User: The target is an Acinetobacter transcription regulator PadR N-terminal domain-containing protein: MKQIASPIFQSFLVLLSHNQIDGWTTNKIWNNLNLSKDERQRINQQQLYRILRKLVQQGYLIKNIHLDNRRLSTFVETKSMDSFKKQFENHIVTHDSEKLELKTKELKEKQKIYENQIKASEQALEDFPELKSEILRKRKDLQKDV

The starting minibinder is: SEDEREDEIIVVFFLAYRLPPKDTERLLSAVDRGDFSEAISIAERLKNAVPEDHPQALILSSIIPLLRKLRQ

The predicted pose of the binder on its target:
Amino acid sequence: MKQIASPIFQSFLVLLSHNQIDGWTTNKIWNNLNLSKDERQRINQQQLYRILRKLVQQGYLIKNIHLDNRRLSTFVETKSMDSFKKQFENHIVTHDSEKLELKTKELKEKQKIYENQIKASEQALEDFPELKSEILRKRKDLQKDV
Amino acid sequence: SEDEREDEIIVVFFLAYRLPPKDTERLLSAVDRGDFSEAISIAERLKNAVPEDHPQALILSSIIPLLRKLRQ
């Protein structure tokens, strides 16, 4: 992913791609978002509450409110969340394909440069027979780099 | 307020990743750079390219107000 908005968004993507969070509380989500993070990279719980509220407002989640203790309230993923997860996988596949295409173009360009250097070495062998061993040594070095 | 801006950007990303990849790369790049005027222009063009009741137009109708808020 070349253009990832924030570490927090990336952490949500990782969480959601490996989990279905039905029945999870805010605290369970918080703990799983912050696994293996140092304190400076951690999302705080107030920010998590705000983001989860916005995801409910946008229809990605449903909040089941616990009447006696709000901290025991749980979330359920909606069909909109399922659609998001599926469509995000298409974004990853498309990005990887573009990266492979760019890498392929780079490799083809390197091959063309190498081929031109070999042709120039072959011409030098014709023009300067007395330098044969030095020219062949440089060609051998170029072939190692390929 | 900086937290609120980050929250809004995260919501924009959740919404935009529901769009086809071809349509979203330039939009998300503009958002990532903080060029919200360009992001609005891109989003409006994408919305106008489909009927008003198309799911993409509905998603973009949710995105554009968030981008206008972020531009301010």
């Amino acid at each position: 992913m070349k253009q990832i908005a924030s570490p927090i968004f990336q952490s949500f993507l990782v969480l959601l791609s490996h989990n279905q969070i039905d029945g999870w509380t805010t605290n369970k989500i918080w703990n799983n978002l912050n696994l293996s993070k140092d304190e400076r990279q951690r999302i705080n719980q107030q920010q998590l509450y705000r983001i989860l509220r916005k995801l409910v407002q946008q229809g990605y989640l449903i909040k089941n409110i616990h009447l006696d203790n709000r901290r025991l309230s749980t979330f359920v993923e909606t069909k909109s969340m399922d659609s998001f997860k599926k469509q995000f996988e298409n974004h990853i596949v498309t990005h990887d394909s573009e990266k492979l295409e760019l890498k392929t173009k780079e490799l083809k360009e390197k091959q063309k440069i190498y081929e031109n250097q070999i042709k120039a070495s072959e011409q030098a062998l014709e023009d300067f027979p007395e330098l044969k061993s030095e020219i062949l040594r440089k060609r051998k070095d170029l072939q190692k780099d390929v | 307020s900086e937290d609120e801006r980050e929250d809004e950007i995260i919501v924009v990303f959740f919404l935009a990743y529901r769009l086809p990849p071809k349509d979203t790369e330039r939009l998300l790049s503009a958002v990532d750079r903080g060029d919200f005027s360009e992001a609005i222009s891109i989003a409006e063009r994408l919305k106008n390219a489909v009927p008003e009741d198309h799911p993409q137009a509905l998603i973009l109708s949710s995105i554009i107000p968030l981008l206008r808020k972020l531009r301010q």

All structures and binding effects here are model predictions, so experiments might show otherwise.

Binder Leu58, in helix 4, has no steady target contact. Might the Leu58Phe mutant be expected to bind more poorly?

Advisor: Yes, far poorer binding is expected, with no reliable bound arrangement to explain why. The start remains the working design.

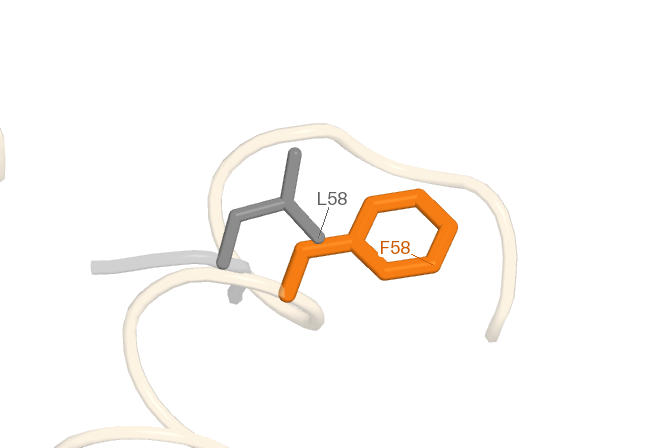
Leu58Phe, old side chain gray and new orange; target residues, otherwise blue, are too distant to appear. Dashes in these pictures mark polar contacts in a single prediction; only those that persist from model to model count as bonds in the text.

User: In binder helix 1, Phe13 touches target Phe9 and Arg18 touches target Tyr60. How does Phe13Tyr + Arg18Ala + Leu58Phe affect recognition?

Advisor: Predicted recognition improves, making this the working design. The binder shifts: Tyr13 keeps target Phe9, Ala18 meets target Phe84, and Phe58 grazes target Tyr60. Shortening residue 18 may make room for Phe58, but no replacement can be credited alone.

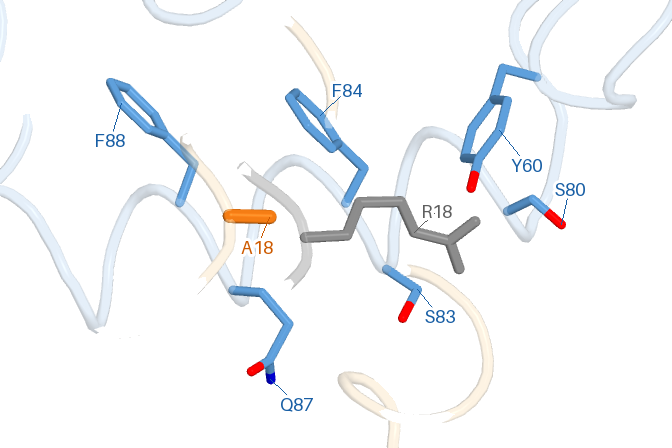
Arg18Ala with target Tyr60, Phe84 and Gln87.

User: Binder Asp3, early in helix 1, just brushes target Arg50. Would Asp3Phe bind less well than the working design?

Advisor: No, it is predicted to bind better and is carried forward. The ring lies against target Arg50, plausibly giving that long, flat-ended side chain more surface to rest on.

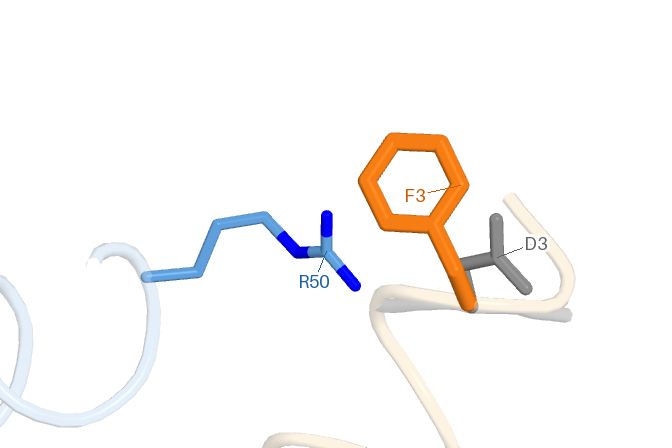
Asp3Phe beside target Arg50.

User: Binder Glu4 forms a salt bridge with target Lys54. Is Glu4Leu expected to enhance or reduce affinity?

Advisor: It is expected to reduce it sharply. No convincing complex emerges, perhaps because leucine cannot pair with the lysine's charge.

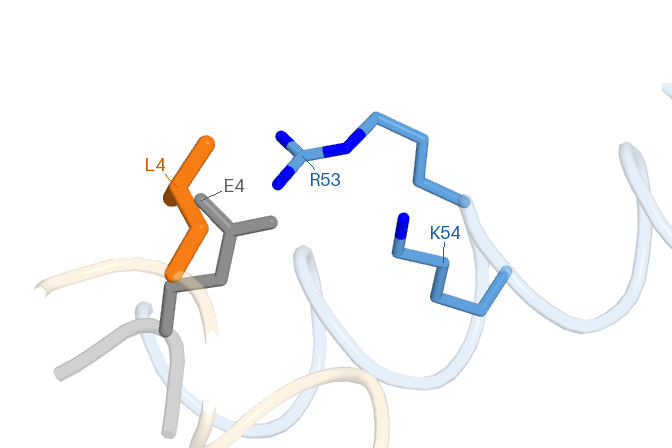
Glu4Leu near target Arg53 and Lys54.

User: Binder Ile9 has no stable partner, Tyr13 touches target Phe9, and loop residue Pro20 touches target His91. Would Ile9Phe + Tyr13Leu + Pro20Tyr bind more weakly or more strongly?

Advisor: Far more weakly, by prediction. The binder cannot be placed reliably, and the three effects cannot be separated.

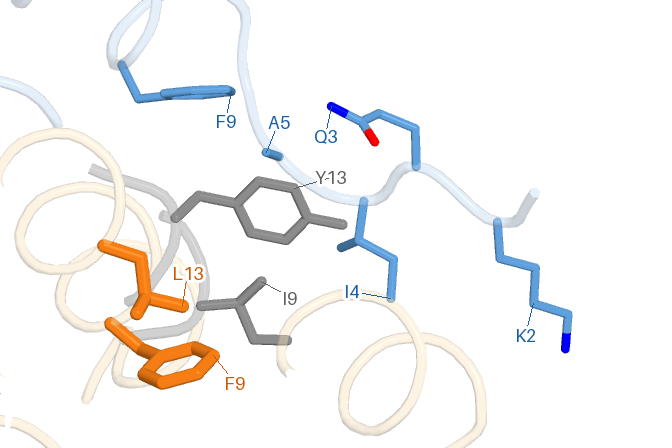
Tyr13Leu and Ile9Phe near target Gln3, Ala5 and Phe9.

User: Binder Tyr17, in helix 1, nestles against target Phe9, Leu13, Phe88 and Phe128. Might Tyr17Gln bind more poorly?

Advisor: Yes, poorer binding is expected. Glutamine keeps the first three neighbours, but probably suits this hydrophobic patch less well than an aromatic ring.

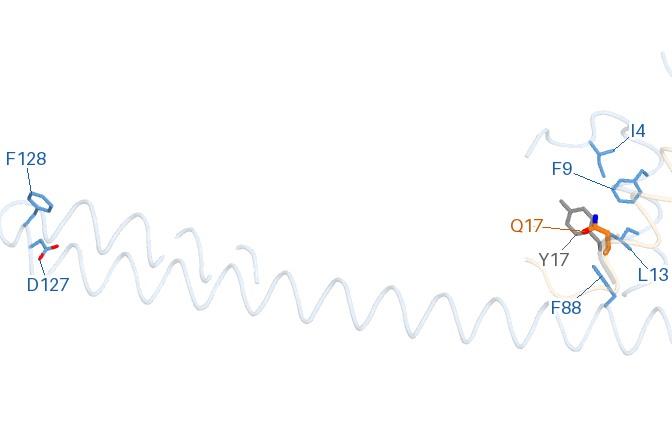
Tyr17Gln among target Phe9, Leu13, Phe88 and Phe128.

User: Binder Pro20 touches target His91; in helix 4, Pro55 meets target Gln87, and Phe58 now meets target Tyr60 and Ser80. What does Pro20Leu + Pro55His + Phe58Ser do to recognition?

Advisor: Predicted recognition suffers greatly, leaving no dependable pose. Losing two rigid prolines and an aromatic ring together may disturb both shape and packing.

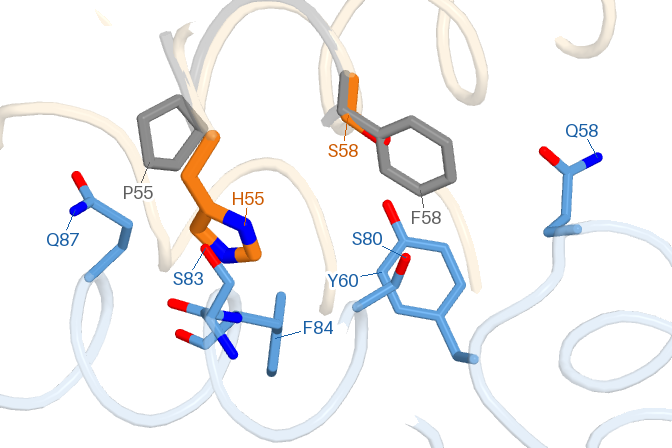
Pro55His and Phe58Ser near target Tyr60, Ser80 and Gln87.

User: Binder Tyr13 rests on target Phe9. Would the reversion Tyr13Phe bind less well?

Advisor: Yes, much less well in the model. The ring still meets target Phe9, while binder Ile10 loses target Ala5. The hydroxyl appears to matter, though the contacts do not show why.

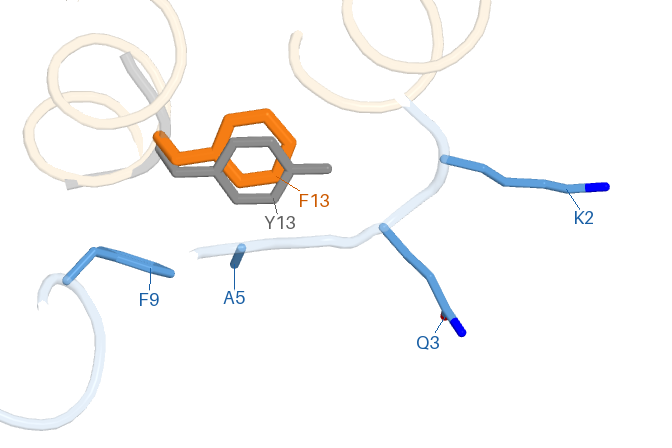
Tyr13Phe with target Gln3, Ala5 and Phe9.

User: Returning to binder Glu4 and its bridge to target Lys54, is Glu4Trp affinity-enhancing or affinity-reducing?

Advisor: It is expected to be strongly reducing. Tryptophan finds no lasting contact. As with leucine, the lost charge pair is a likely cause.

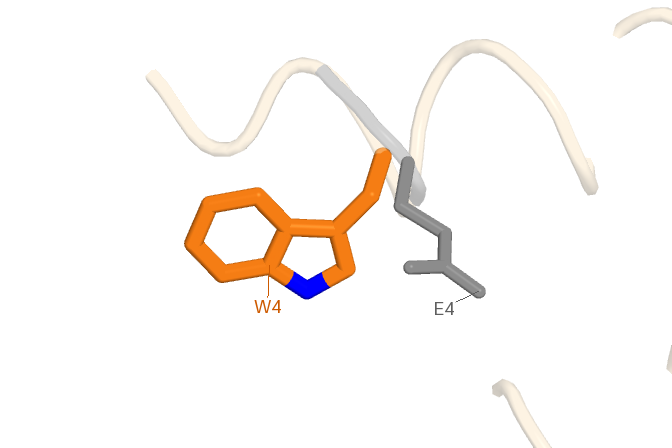
Glu4Trp, with no target residue close enough to draw.

User: Binder Glu8, one turn along, lies against target Lys54 and also bridges to it. Would Glu8Asp make binding weaker or stronger?

Advisor: Stronger, the model suggests, and Asp8 joins the working design. The salt bridge survives, and binder Asp7 gains contact with target Ile51. The shorter acid may let the helix sit more snugly.

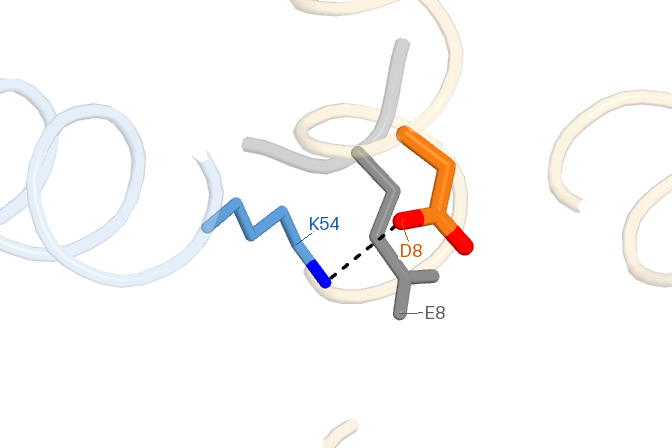
Glu8Asp beside target Lys54.

User: Binder Tyr17 now touches target Phe9, Leu13 and Phe88. Might Tyr17Gln bind more poorly in this background?

Advisor: Yes, poorer binding is again expected. Those neighbours remain, but binder Asp7 and Val11 lose target Ile51, and binder Gln56 loses its hydrogen bond to target Gln87. The ring may help seat the whole binder.

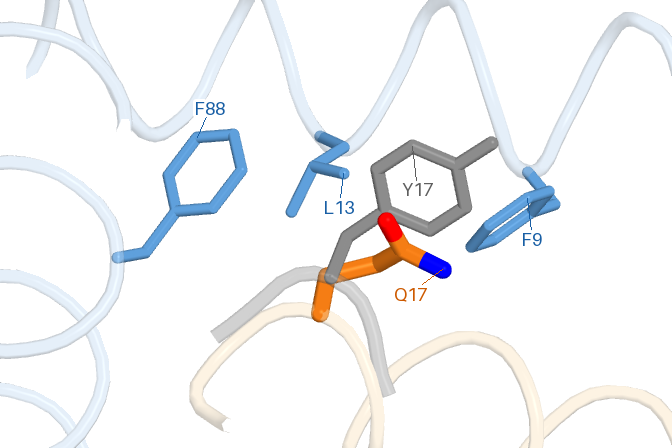
Tyr17Gln with target Phe9, Leu13 and Phe88.

User: Binder Pro65, in helix 4, has no regular target partner. How does Pro65Glu affect recognition?

Advisor: Predicted recognition looks essentially the same, so Pro65 stays. Glutamate only skims target Gln58, probably too peripheral a contact to matter.

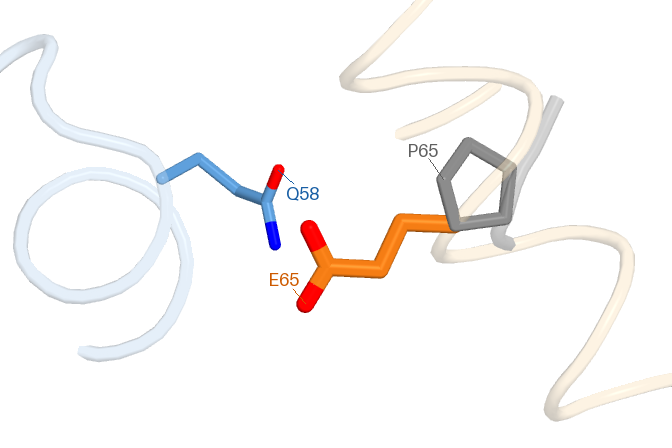
Pro65Glu near target Gln58.

User: Would Tyr13Asn, replacing the binder ring that touches target Phe9, bind less well?

Advisor: Yes, far less well by prediction. Asparagine still reaches that residue, but binder Asp7 and Val11 lose target Ile51. Apparently neither a small polar group nor a bare ring substitutes for tyrosine.

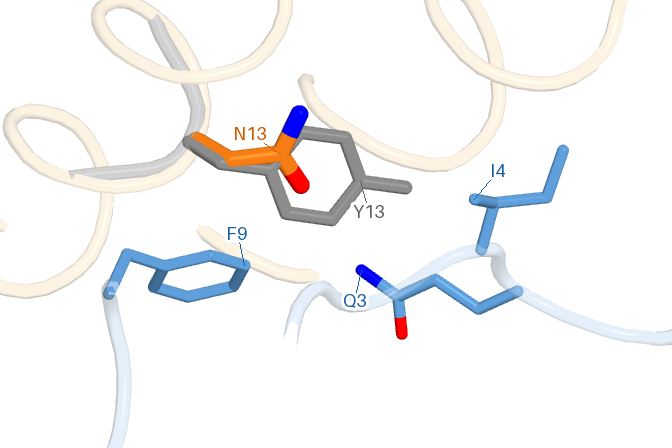
Tyr13Asn near target Gln3, Ile4 and Phe9.

User: Binder Ala18 sits against target Phe84. Is Ala18Gly expected to raise or lower affinity?

Advisor: Neither is expected, and Ala18 stays. Glycine just brushes target Phe84 and Gln87. New contacts from binder Tyr17 and Thr24 to target His91 may offset others lost at target Gln87.

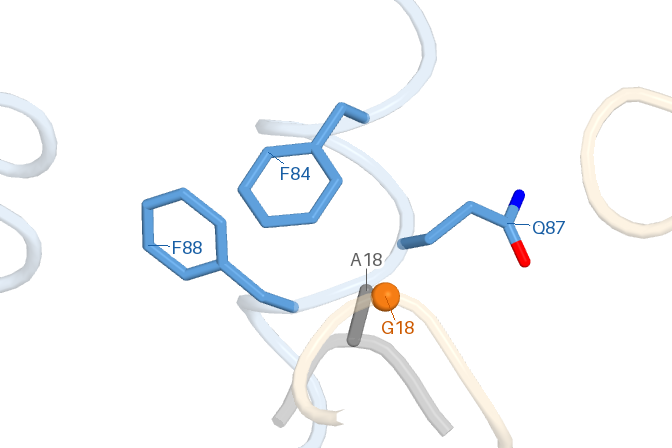
Ala18Gly with target Phe84, Gln87 and Phe88.

User: Binder Asp8 pairs with target Lys54, Ala18 touches target Phe84, and Lys22, in helix 2, has no steady partner. Would Asp8Asn + Ala18Pro + Lys22Glu bind more weakly or more strongly?

Advisor: Much more weakly, according to the prediction, with no trustworthy complex. Neutralising the acid and putting proline into a helix could both contribute.

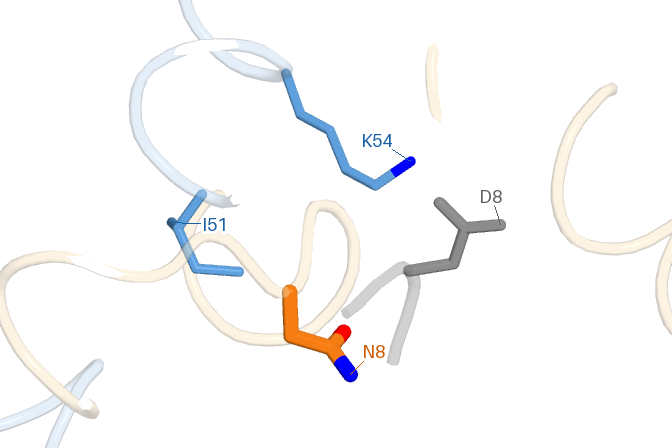
Asp8Asn near target Ile51 and Lys54.

User: Binder Val11 touches target Ile51 and Lys54. Binder Pro20 now only grazes target His91, while Pro21, opening helix 2, rests on it. Might Val11Ile + Pro20Ser + Pro21Tyr bind more poorly?

Advisor: Yes, far poorer binding is expected. Ile11 adds target Leu55, Ser20 makes a backbone hydrogen bond with target His91, and Tyr21 meets target His95 and Glu98. However, binder Asp7 loses target Ile51 and binder Gln56 loses target Gln87, suggesting a poorer overall fit with no single identifiable cause.

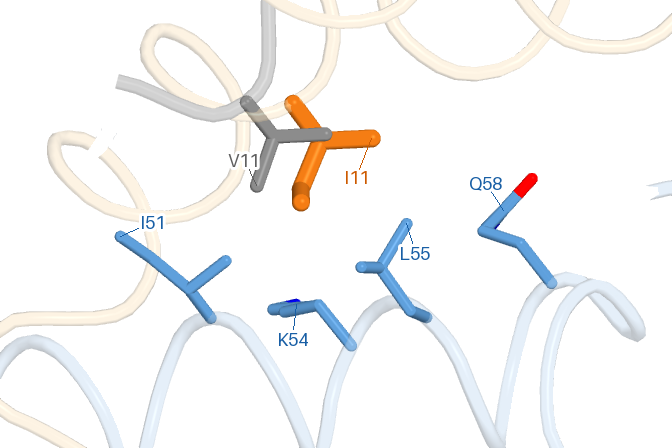
Val11Ile among target Ile51, Lys54 and Leu55.

User: With binder Pro21 resting on target His91, what does Pro21Ser do to recognition?

Advisor: Modelled recognition is about the same, so Pro21 stays. Serine touches target Thr94 and His95 instead, apparently an even trade.

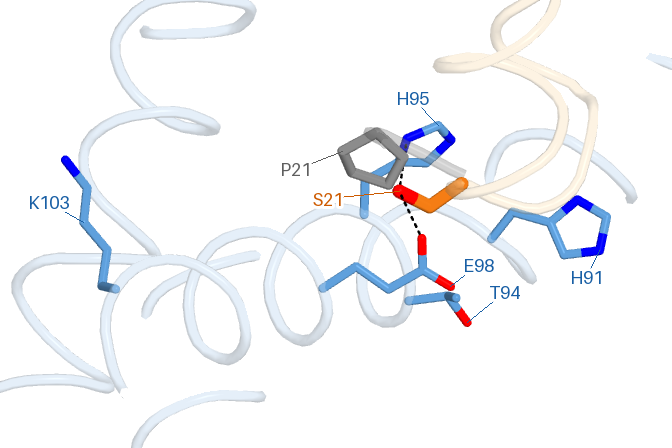
Pro21Ser near target His91, Thr94 and His95.

User: Binder Ile10, in helix 1, fits against target Ala5, Ile8 and Ile51. Would Ile10Asp bind less well?

Advisor: Yes, it is predicted to bind far less well. Aspartate trades those partners for target Phe9, and a charge is probably costly in such nonpolar surroundings.

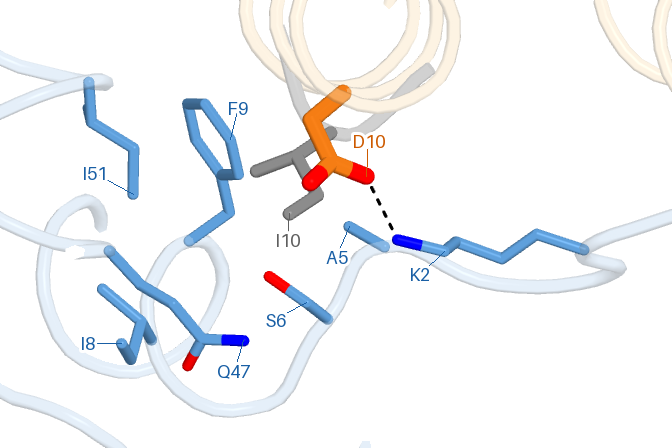
Ile10Asp among target Ala5, Ile8, Phe9 and Ile51.

User: Binder Pro20 lightly touches target His91. Is Pro20Asn expected to enhance or reduce affinity?

Advisor: A large reduction is expected, with no reliable placement on the target. So slight a contact hardly explains this; proline may instead hold the loop in shape.

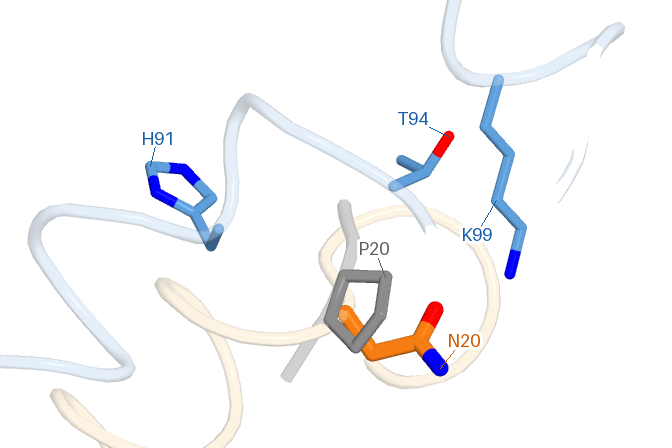
Pro20Asn near target His91, Thr94 and Lys99.

User: Which design comes out best overall?

Advisor: The mutant carrying Asp3Phe + Glu8Asp + Phe13Tyr + Arg18Ala + Leu58Phe has a confidently modelled interface and is predicted to bind far better than the start: SEFEREDDIIVVYFLAYALPPKDTERLLSAVDRGDFSEAISIAERLKNAVPEDHPQAFILSSIIPLLRKLRQ

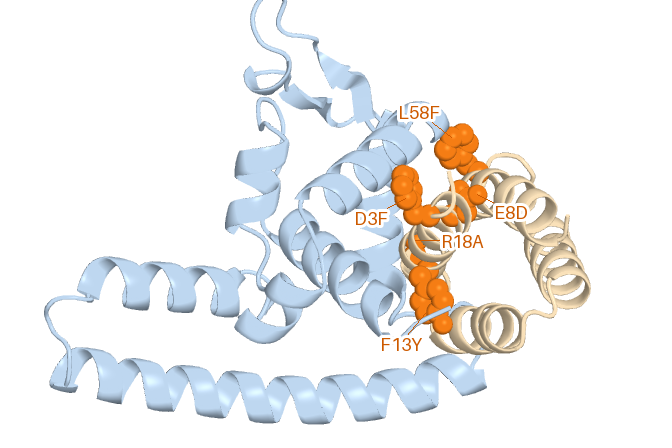
The final complex, with the target pale blue, the binder pale orange and side chains differing from the start as orange spheres.

User: What does this target want from a binder?

Advisor: The predictions favor a first helix that combines hydrophobic packing with acidic partners for target Arg50 and Lys54. Binder Glu4 and Asp8 pair with the lysine and Asp7 with the arginine, which binder Phe3 also covers. Position 10 suits nonpolar isoleucine, and positions 13 and 17 suit tyrosine, flanking target Phe9. Binder Phe14, never varied, meets target Phe12, Leu13, Leu16, Leu55 and Phe84.

A small residue fits at position 18, beside target Phe84, while binder helix 4 covers target Tyr60 and Gln87. Binder Phe58 contributes contacts there, although it is disfavored as a lone replacement in the starting design. Positions 21 and 65 tolerate serine and glutamate, respectively.

The predictions argue against removing the acid at position 4, putting a charge at 10, giving up either tyrosine, or replacing the loop proline at 20.